# Mutating a minibinder against an I36 peptidase inhibitor

The starting design is a 66-residue minibinder that rests its second helix, two strands and nearby loops against its target, a peptidase inhibitor family I36 protein from Propionibacteriales (possibly one domain of it).

Target: MRAITKIAGGLAATAAWAFAGATMASADNGDGLLSCNSGEICFAEHSGGGGGQRHFYYGSGNHANEGNFSSGTPFYHNASSIKNRDTVSAVCVTESGDWVNDSWQFPARSTTWSDFAYDLNDENASHARRSC

Starting design: MSEEERIRRDFRREMDEYERRGLDPPAGLDRWALRAMEKHPNYGFAFRYDPRRKRSEMNMTYDPNA

Structure prediction before any mutation:
Amino acid sequence: MRAITKIAGGLAATAAWAFAGATMASADNGDGLLSCNSGEICFAEHSGGGGGQRHFYYGSGNHANEGNFSSGTPFYHNASSIKNRDTVSAVCVTESGDWVNDSWQFPARSTTWSDFAYDLNDENASHARRSC
Amino acid sequence: MSEEERIRRDFRREMDEYERRGLDPPAGLDRWALRAMEKHPNYGFAFRYDPRRKRSEMNMTYDPNA
């Protein structure tokens, strides 16, 4: 967005929103600046919730179509941890590396980031709200 | 024995019981997971059922700041 959508168009040389909120997309979408809210499935680029984040309300059949973490790193094959704040359902995350159909499930109502096991780490390809 | 090792042993013991009783392993994992998170709030959990070995697996992450 060239104008940064600011009313103060040509006059403000700031990112206008160099303040913390300038990079926010939406509460439920991968800006890394928003908390992982109740009902969200939150992925992080690094272990323990580190790096950029990408949040979902729904599942995804193909992470290659899901853009980037808030850091700018592509989401596909670059996630290392997850916090599943769904109130009811586990989340199944499936990898597409050298071993087909390796999947791990992450329990509902998690209050702590769960690191991916070595065979899922940086191999994330899809996720759905179900046990597996 | 560390706390993590004890949790892993308790997981294995309970999953062996579910498997012996013929309970649905995914359902057994969900029930155990809910209790585990309540009992051990500083750990993140992940689970997988290996259908070839007919055994449940668990991965744990400790976060002292959780």
């Amino acid at each position: 967005m060239r104008a940064i959508t600011k009313i103060a168009g040509g006059l403000a040389a700031t990112a206008a929103w160099a303040f913390a909120g300038a990079t926010m997309a939406s509460a439920d979408n991968g800006d890394g600046l928003l908390s992982c809210n109740s009902g969200e499935i939150c992925f992080a680029e690094h272990s323990g919730g580190g790096g950029g984040q990408r949040h979902f309300y729904y599942g995804s059949g193909n992470h290659a179509n899901e853009g980037n973490f808030s850091s700018g790193t592509p989401f596909y094959h670059n996630a290392s941890s997850i916090k599943n704040r769904d109130t009811v359902s586990a989340v199944c995350v499936t990898e597409s590396g050298d071993w087909v159909n390796d999947s791990w499930q992450f329990p509902a109502r998690s209050t702590t980031w769960s690191d991916f096991a070595y065979d899922l780490n940086d191999e994330n390809a899809s996720h759905a709200r179900r046990s597996c | 024995m560390s706390e993590e090792e004890r949790i892993r042993r308790d997981f294995r013991r309970e999953m062996d019981e579910y498997e012996r009783r013929g309970l649905d392993p995914p359902a057994g994992l969900d029930r155990w997971a809910l209790r585990a998170m309540e009992k051990h709030p500083n750990y993140g959990f992940a689970f997988r059922y290996d259908p070839r070995r007919k055994r449940s697996e668990m991965n744990m992450t400790y976060d002292p700041n959780a």

On the binder's helix 2, A33 and M37 lie against target P107. On strand 1, F47 pairs backbones with target Q105, and R48 forms a salt bridge with target D119. On strand 2, N59 and T61 hydrogen-bond to the backbone of target D115. All structures and outcomes here are computed rather than measured.

## P26→S

What does serine do in place of this helix 2 proline?

Prediction: The design comes out ahead and becomes the running best. Neither residue holds a steady target contact, while binder M37 loses its packing with target R109, and binder N59 with target A117. The contacts do not explain the gain; serine may simply suit the local backbone.

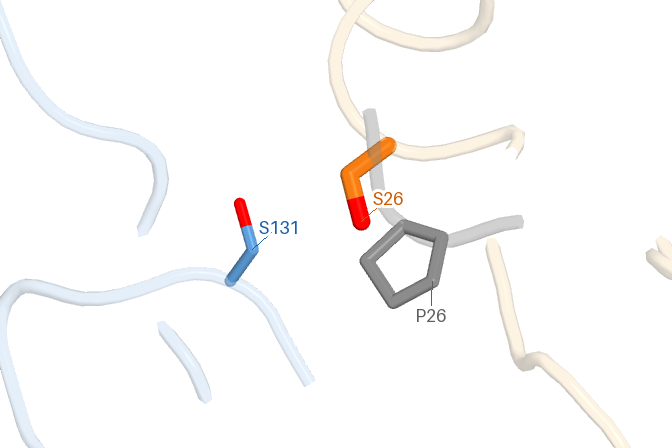
P26→S near target S131, with the old side chain gray, the new one orange and target residues blue. Throughout, dashed lines are the polar contacts of just the one model drawn; the discussion ignores those that don't recur across predictions.

## A46→L and R48→V

How does strand 1 respond to two branched hydrophobic residues?

Prediction: The modelled interaction gets far weaker, with no reliable pose. Binder A46 had nestled against target W104 and F106, where leucine may be too large. Valine also cannot reproduce R48's salt bridge to target D119. Either mutation could be responsible.

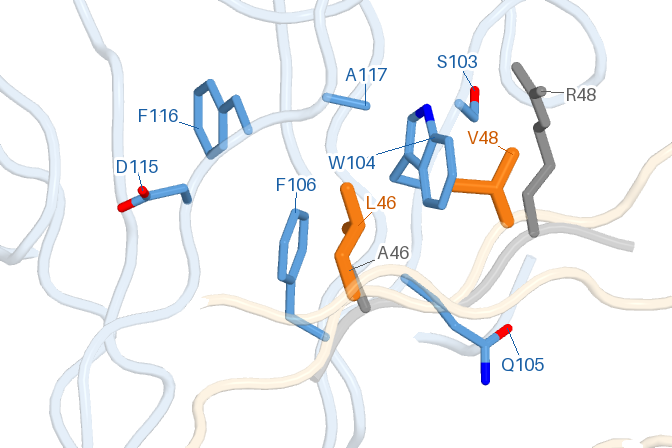
A46→L and R48→V laid onto the earlier pose, near target W104, Q105 and F106.

## L34→R and M37→E

What happens when two helix 2 residues become charged?

Prediction: The pair is predicted to destabilize the complex. Binder L34 only grazed target A108 and R109, and arginine finds no lasting partner. E37 keeps methionine's packing against target P107 and S110, and binder F45 also reaches that proline. Partly burying a charge may be costly, though neither mutation is tested alone.

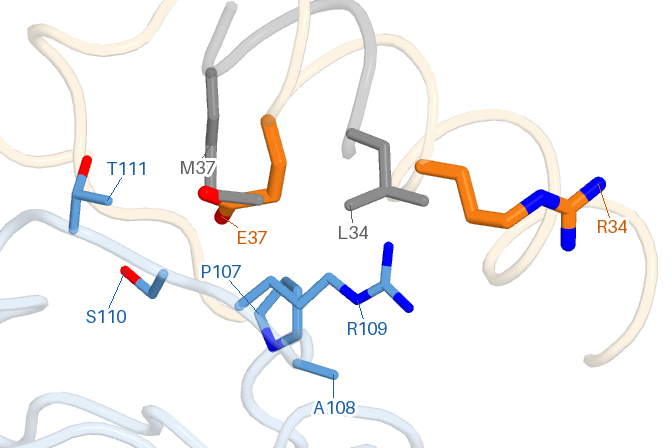
L34→R and M37→E beside the target loop from P107 to T111.

## M37→Y

How does an aromatic ring fare at position 37?

Prediction: It is inferior by the score. Tyrosine keeps the packing on target P107 and S110, adds target R109 and hydrogen-bonds to S110. Binder P41 and N59 gain contacts too, so the contacts do not account for the loss.

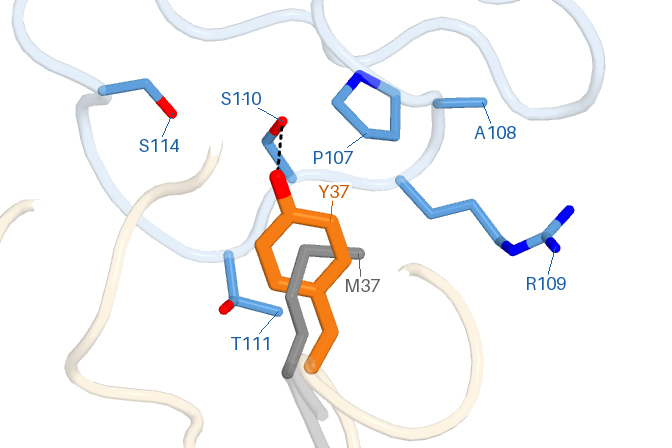
M37→Y with target P107, R109 and S110.

## G44→N and D63→I

What follows from asparagine in strand 1 and isoleucine in the tail?

Prediction: The design falls far behind, and its placement is uncertain. Binder G44 had brushed target T112, W113 and S114, and binder D63 only T112. Glycine may allow a close approach that asparagine obstructs, but the two effects cannot be separated.

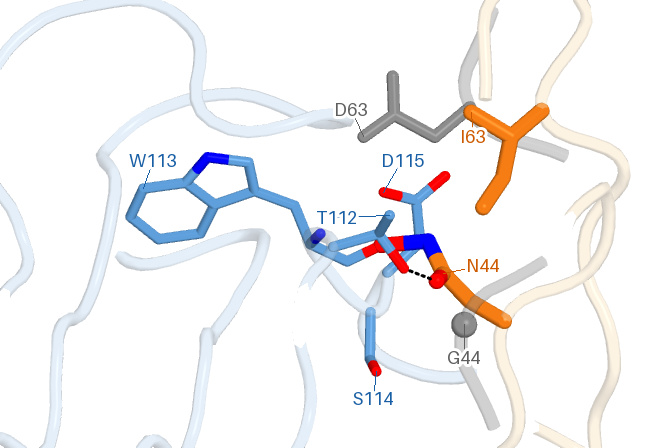
G44→N and D63→I near target T112, W113 and S114.

## G44→F

What if that glycine alone becomes phenylalanine?

Prediction: Binding is predicted to be far worse, and no dependable pose emerges. Both replacements of G44 occur in designs that lose heavily. This suggests that the light contact with target T112 through S114 depends on glycine's small size or backbone freedom.

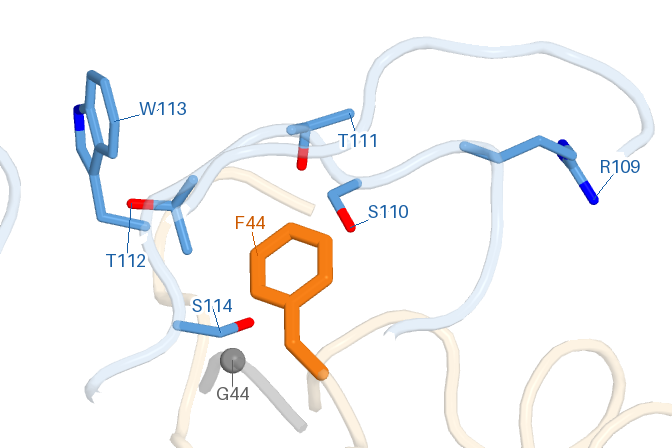
G44→F beside target residues R109 through S114.

## Y43→R and T61→W

How does a charge on strand 1 combine with a large ring on strand 2?

Prediction: The design is far inferior by the score and has no trustworthy pose. Binder Y43 scarcely met target T112, whereas T61 packed against target D115 and hydrogen-bonded to its backbone. Tryptophan may spoil that close fit, although arginine could also contribute.

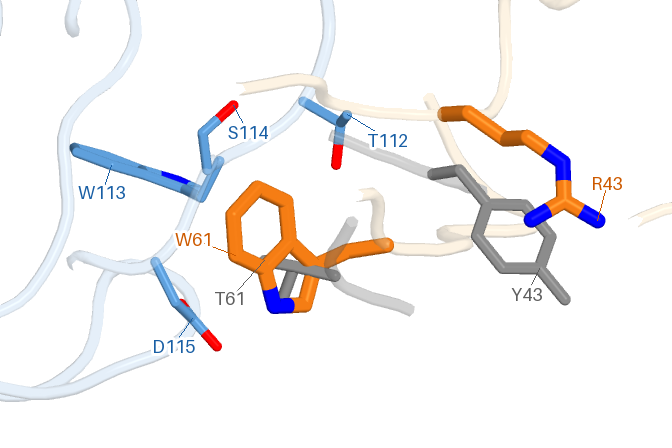
Y43→R and T61→W near target T112 through D115.

## Y43→T and A46→N

What do two modest polar side chains do in strand 1?

Prediction: They are predicted to destabilize the complex greatly, leaving its arrangement unresolved. Binder Y43 had little contact with target T112 to lose, though it may support the binder's fold. Asparagine at 46 would bring a larger, polar group against the rings of target W104 and F106, plausibly a poor match.

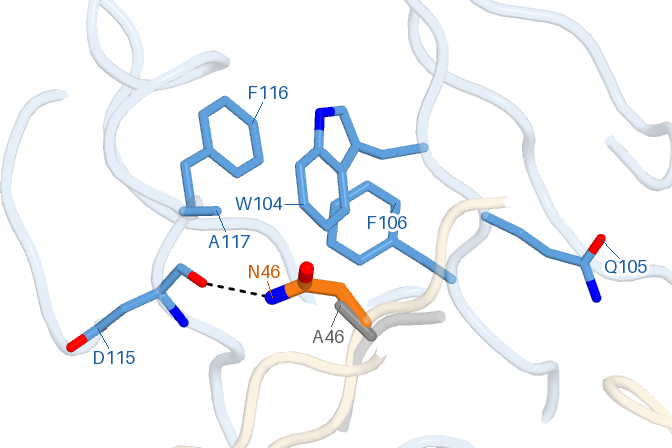
A46→N with target W104, Q105 and F106.

## T61→L

How does leucine compare with threonine on strand 2?

Prediction: The modelled interaction gets much weaker. Leucine still lies against target D115, but the hydrogen bond to that residue's backbone is gone. Together with the tryptophan design, this suggests that the site favors a compact side chain bearing a hydroxyl.

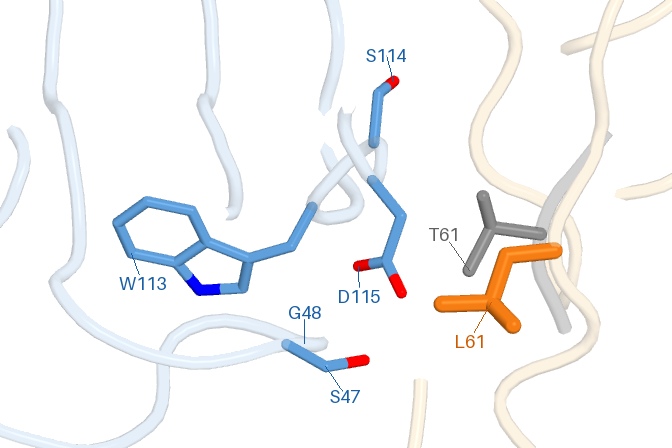
T61→L near target G48, S114 and D115.

## A33→I and F47→N

What happens when both of these neighbors of target P107 change?

Prediction: The design comes out far behind, without a credible pose. Binder A33 and F47 had both packed against that proline, and F47 also lay on target Q105 and paired with its backbone. Isoleucine may crowd the site, or asparagine may supply too little nonpolar surface. The running best still carries only P26→S.

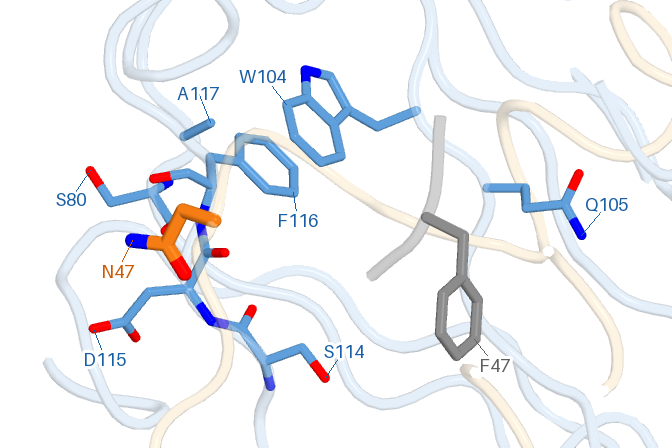
F47→N laid onto the earlier pose, near target W104 and Q105.

## D30→L and M37→Q

What if helix 2 trades an acid for leucine and methionine for an amide?

Prediction: The pair is predicted to stabilize the complex, and both join the running best. Binder D30 had skimmed target A90, Q105 and S131, and L30 has no steady contact here. Q37 stays against target P107 and trades packing on S110 for a hydrogen bond to the target's A108 backbone. Binder N59 regains target A117, while F47 stops packing on target Q105. A neutral amide may suit this loop, but the credit cannot be divided.

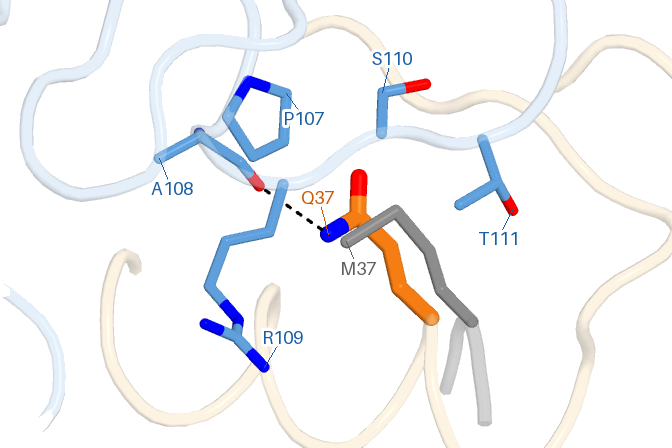
M37→Q with target P107, A108 and R109.

## A46→G and D63→A

What is the effect of trimming two side chains?

Prediction: The design is superior by the score, so both mutations are kept. Binder G46 only brushes target W104, Q105 and F106, giving up alanine's packing. In the preceding running best, D63 hydrogen-bonded to target T112; A63 bonds to it through the backbone and packs against it. Binder P41 also settles onto target T111. A closer fit at this loop may explain the gain, though neither mutation is isolated.

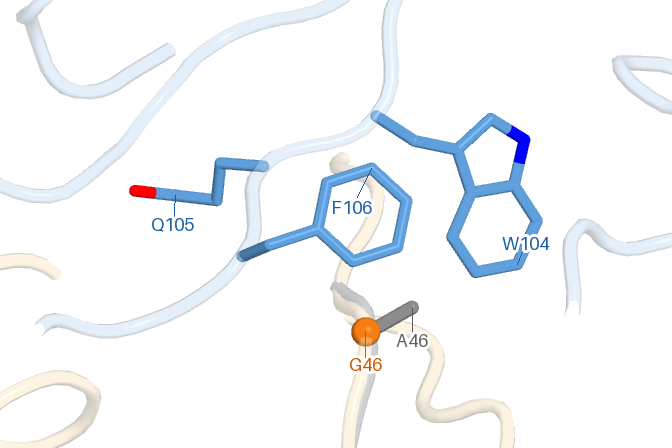
A46→G opposite target W104, Q105 and F106.

## N42→T and Y43→Q

How do threonine and glutamine fare at the entry to strand 1?

Prediction: The design is expected to bind far worse. Both positions graze target T112 before and after, and position 43 loses a faint contact with target T111. Elsewhere, binder L34 and Q37 let go of target R109, and P41 stops packing on target T111. The mutated pair may therefore help position its neighbors.

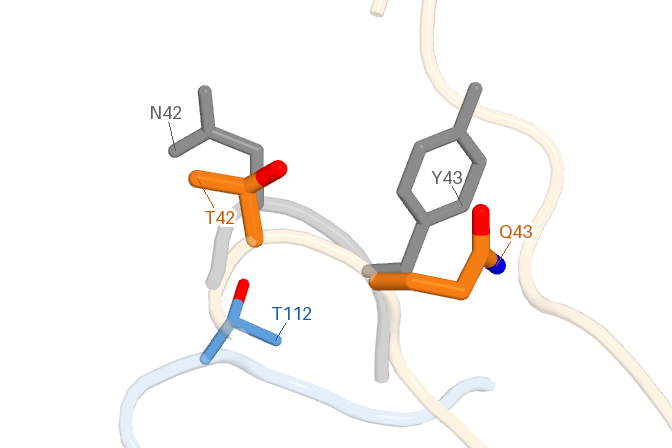
N42→T and Y43→Q near target T112.

## P51→R

What does arginine do in place of a loop proline?

Prediction: The design comes out about level, and the mutation is not kept. Binder P51 hardly reached target N101, while arginine packs against target V100 and hydrogen-bonds to its backbone. The cost of ordering a flexible side chain may offset these contacts.

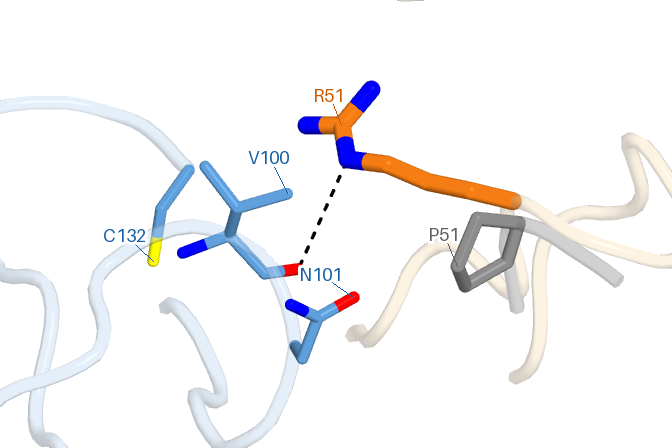
P51→R with target V100 and N101.

## L29→Q

How does an amide compare with leucine at this helix 2 position?

Prediction: The modelled interaction gets stronger, giving a new running best. Leucine merely skimmed target Q105, whereas glutamine hydrogen-bonds to it. Binder S26 now bonds to Q105 too, and L30 packs against target A90, although Q37 loses a hydrogen bond to target S110. Amides both donate and accept hydrogen bonds, which probably makes the two glutamines good partners.

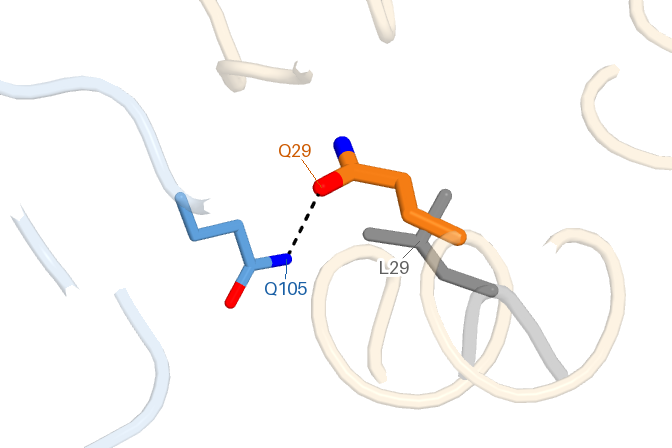
L29→Q with target Q105.

## S26→Y and F47→H

What follows from tyrosine in helix 2 and histidine in strand 1?

Prediction: The design drops far behind, and the binder shifts. Y26 loses serine's hydrogen bonds to target Q105. H47 gives up the backbone pairing with Q105 and the packing on target P107, and only grazes target Y57 and Y58. Binder L34 and P41 lose their packing as well. Either mutation could trigger the move.

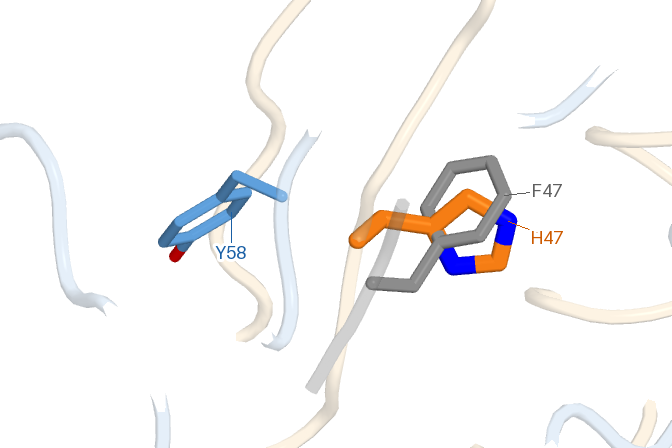
F47→H near target Y58, with the old binder laid onto the new pose.

## What this target wants from a binder

The overall best design carries P26→S, L29→Q, D30→L, M37→Q, A46→G and D63→A. It is predicted to bind far better than the start, with a confidently modelled interface.

Final design: MSEEERIRRDFRREMDEYERRGLDPSAGQLRWALRAQEKHPNYGFGFRYDPRRKRSEMNMTYAPNA

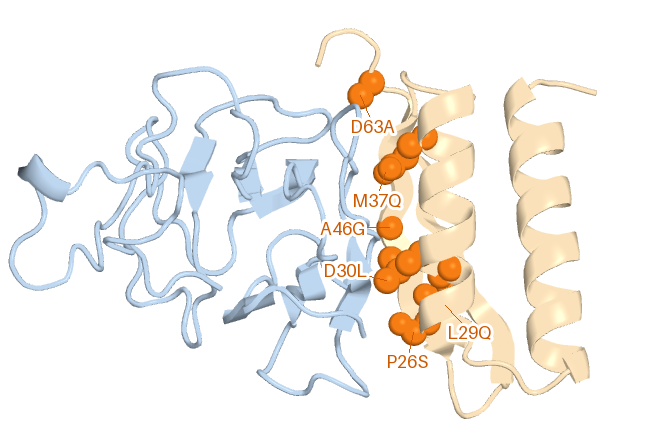
The final complex, with the target pale blue, the binder pale orange and side chains that differ from the start as orange spheres.

The predictions favor a binder that pairs its backbone with target Q105 through F47 and offers that residue polar partners, serine at 26 and glutamine at 29. Around target P107, they favor nonpolar L30, A33 and F47, with Q37 reaching the target backbone at A108 and R109. Binder R48 and N59 cover target W104, R48 pairs with target D119, and N59 and T61 hydrogen-bond to the target's D115 backbone.

They also favor small residues at binder positions 44, 46 and 63. The clearest things to avoid are bulk at 44, leucine for threonine at 61 and, less severely, tyrosine at 37. Paired mutations suggest caution at 33, 34, 42, 43, 47 and 48, and against enlarging 46. Extra contacts alone do not ensure stronger predicted binding.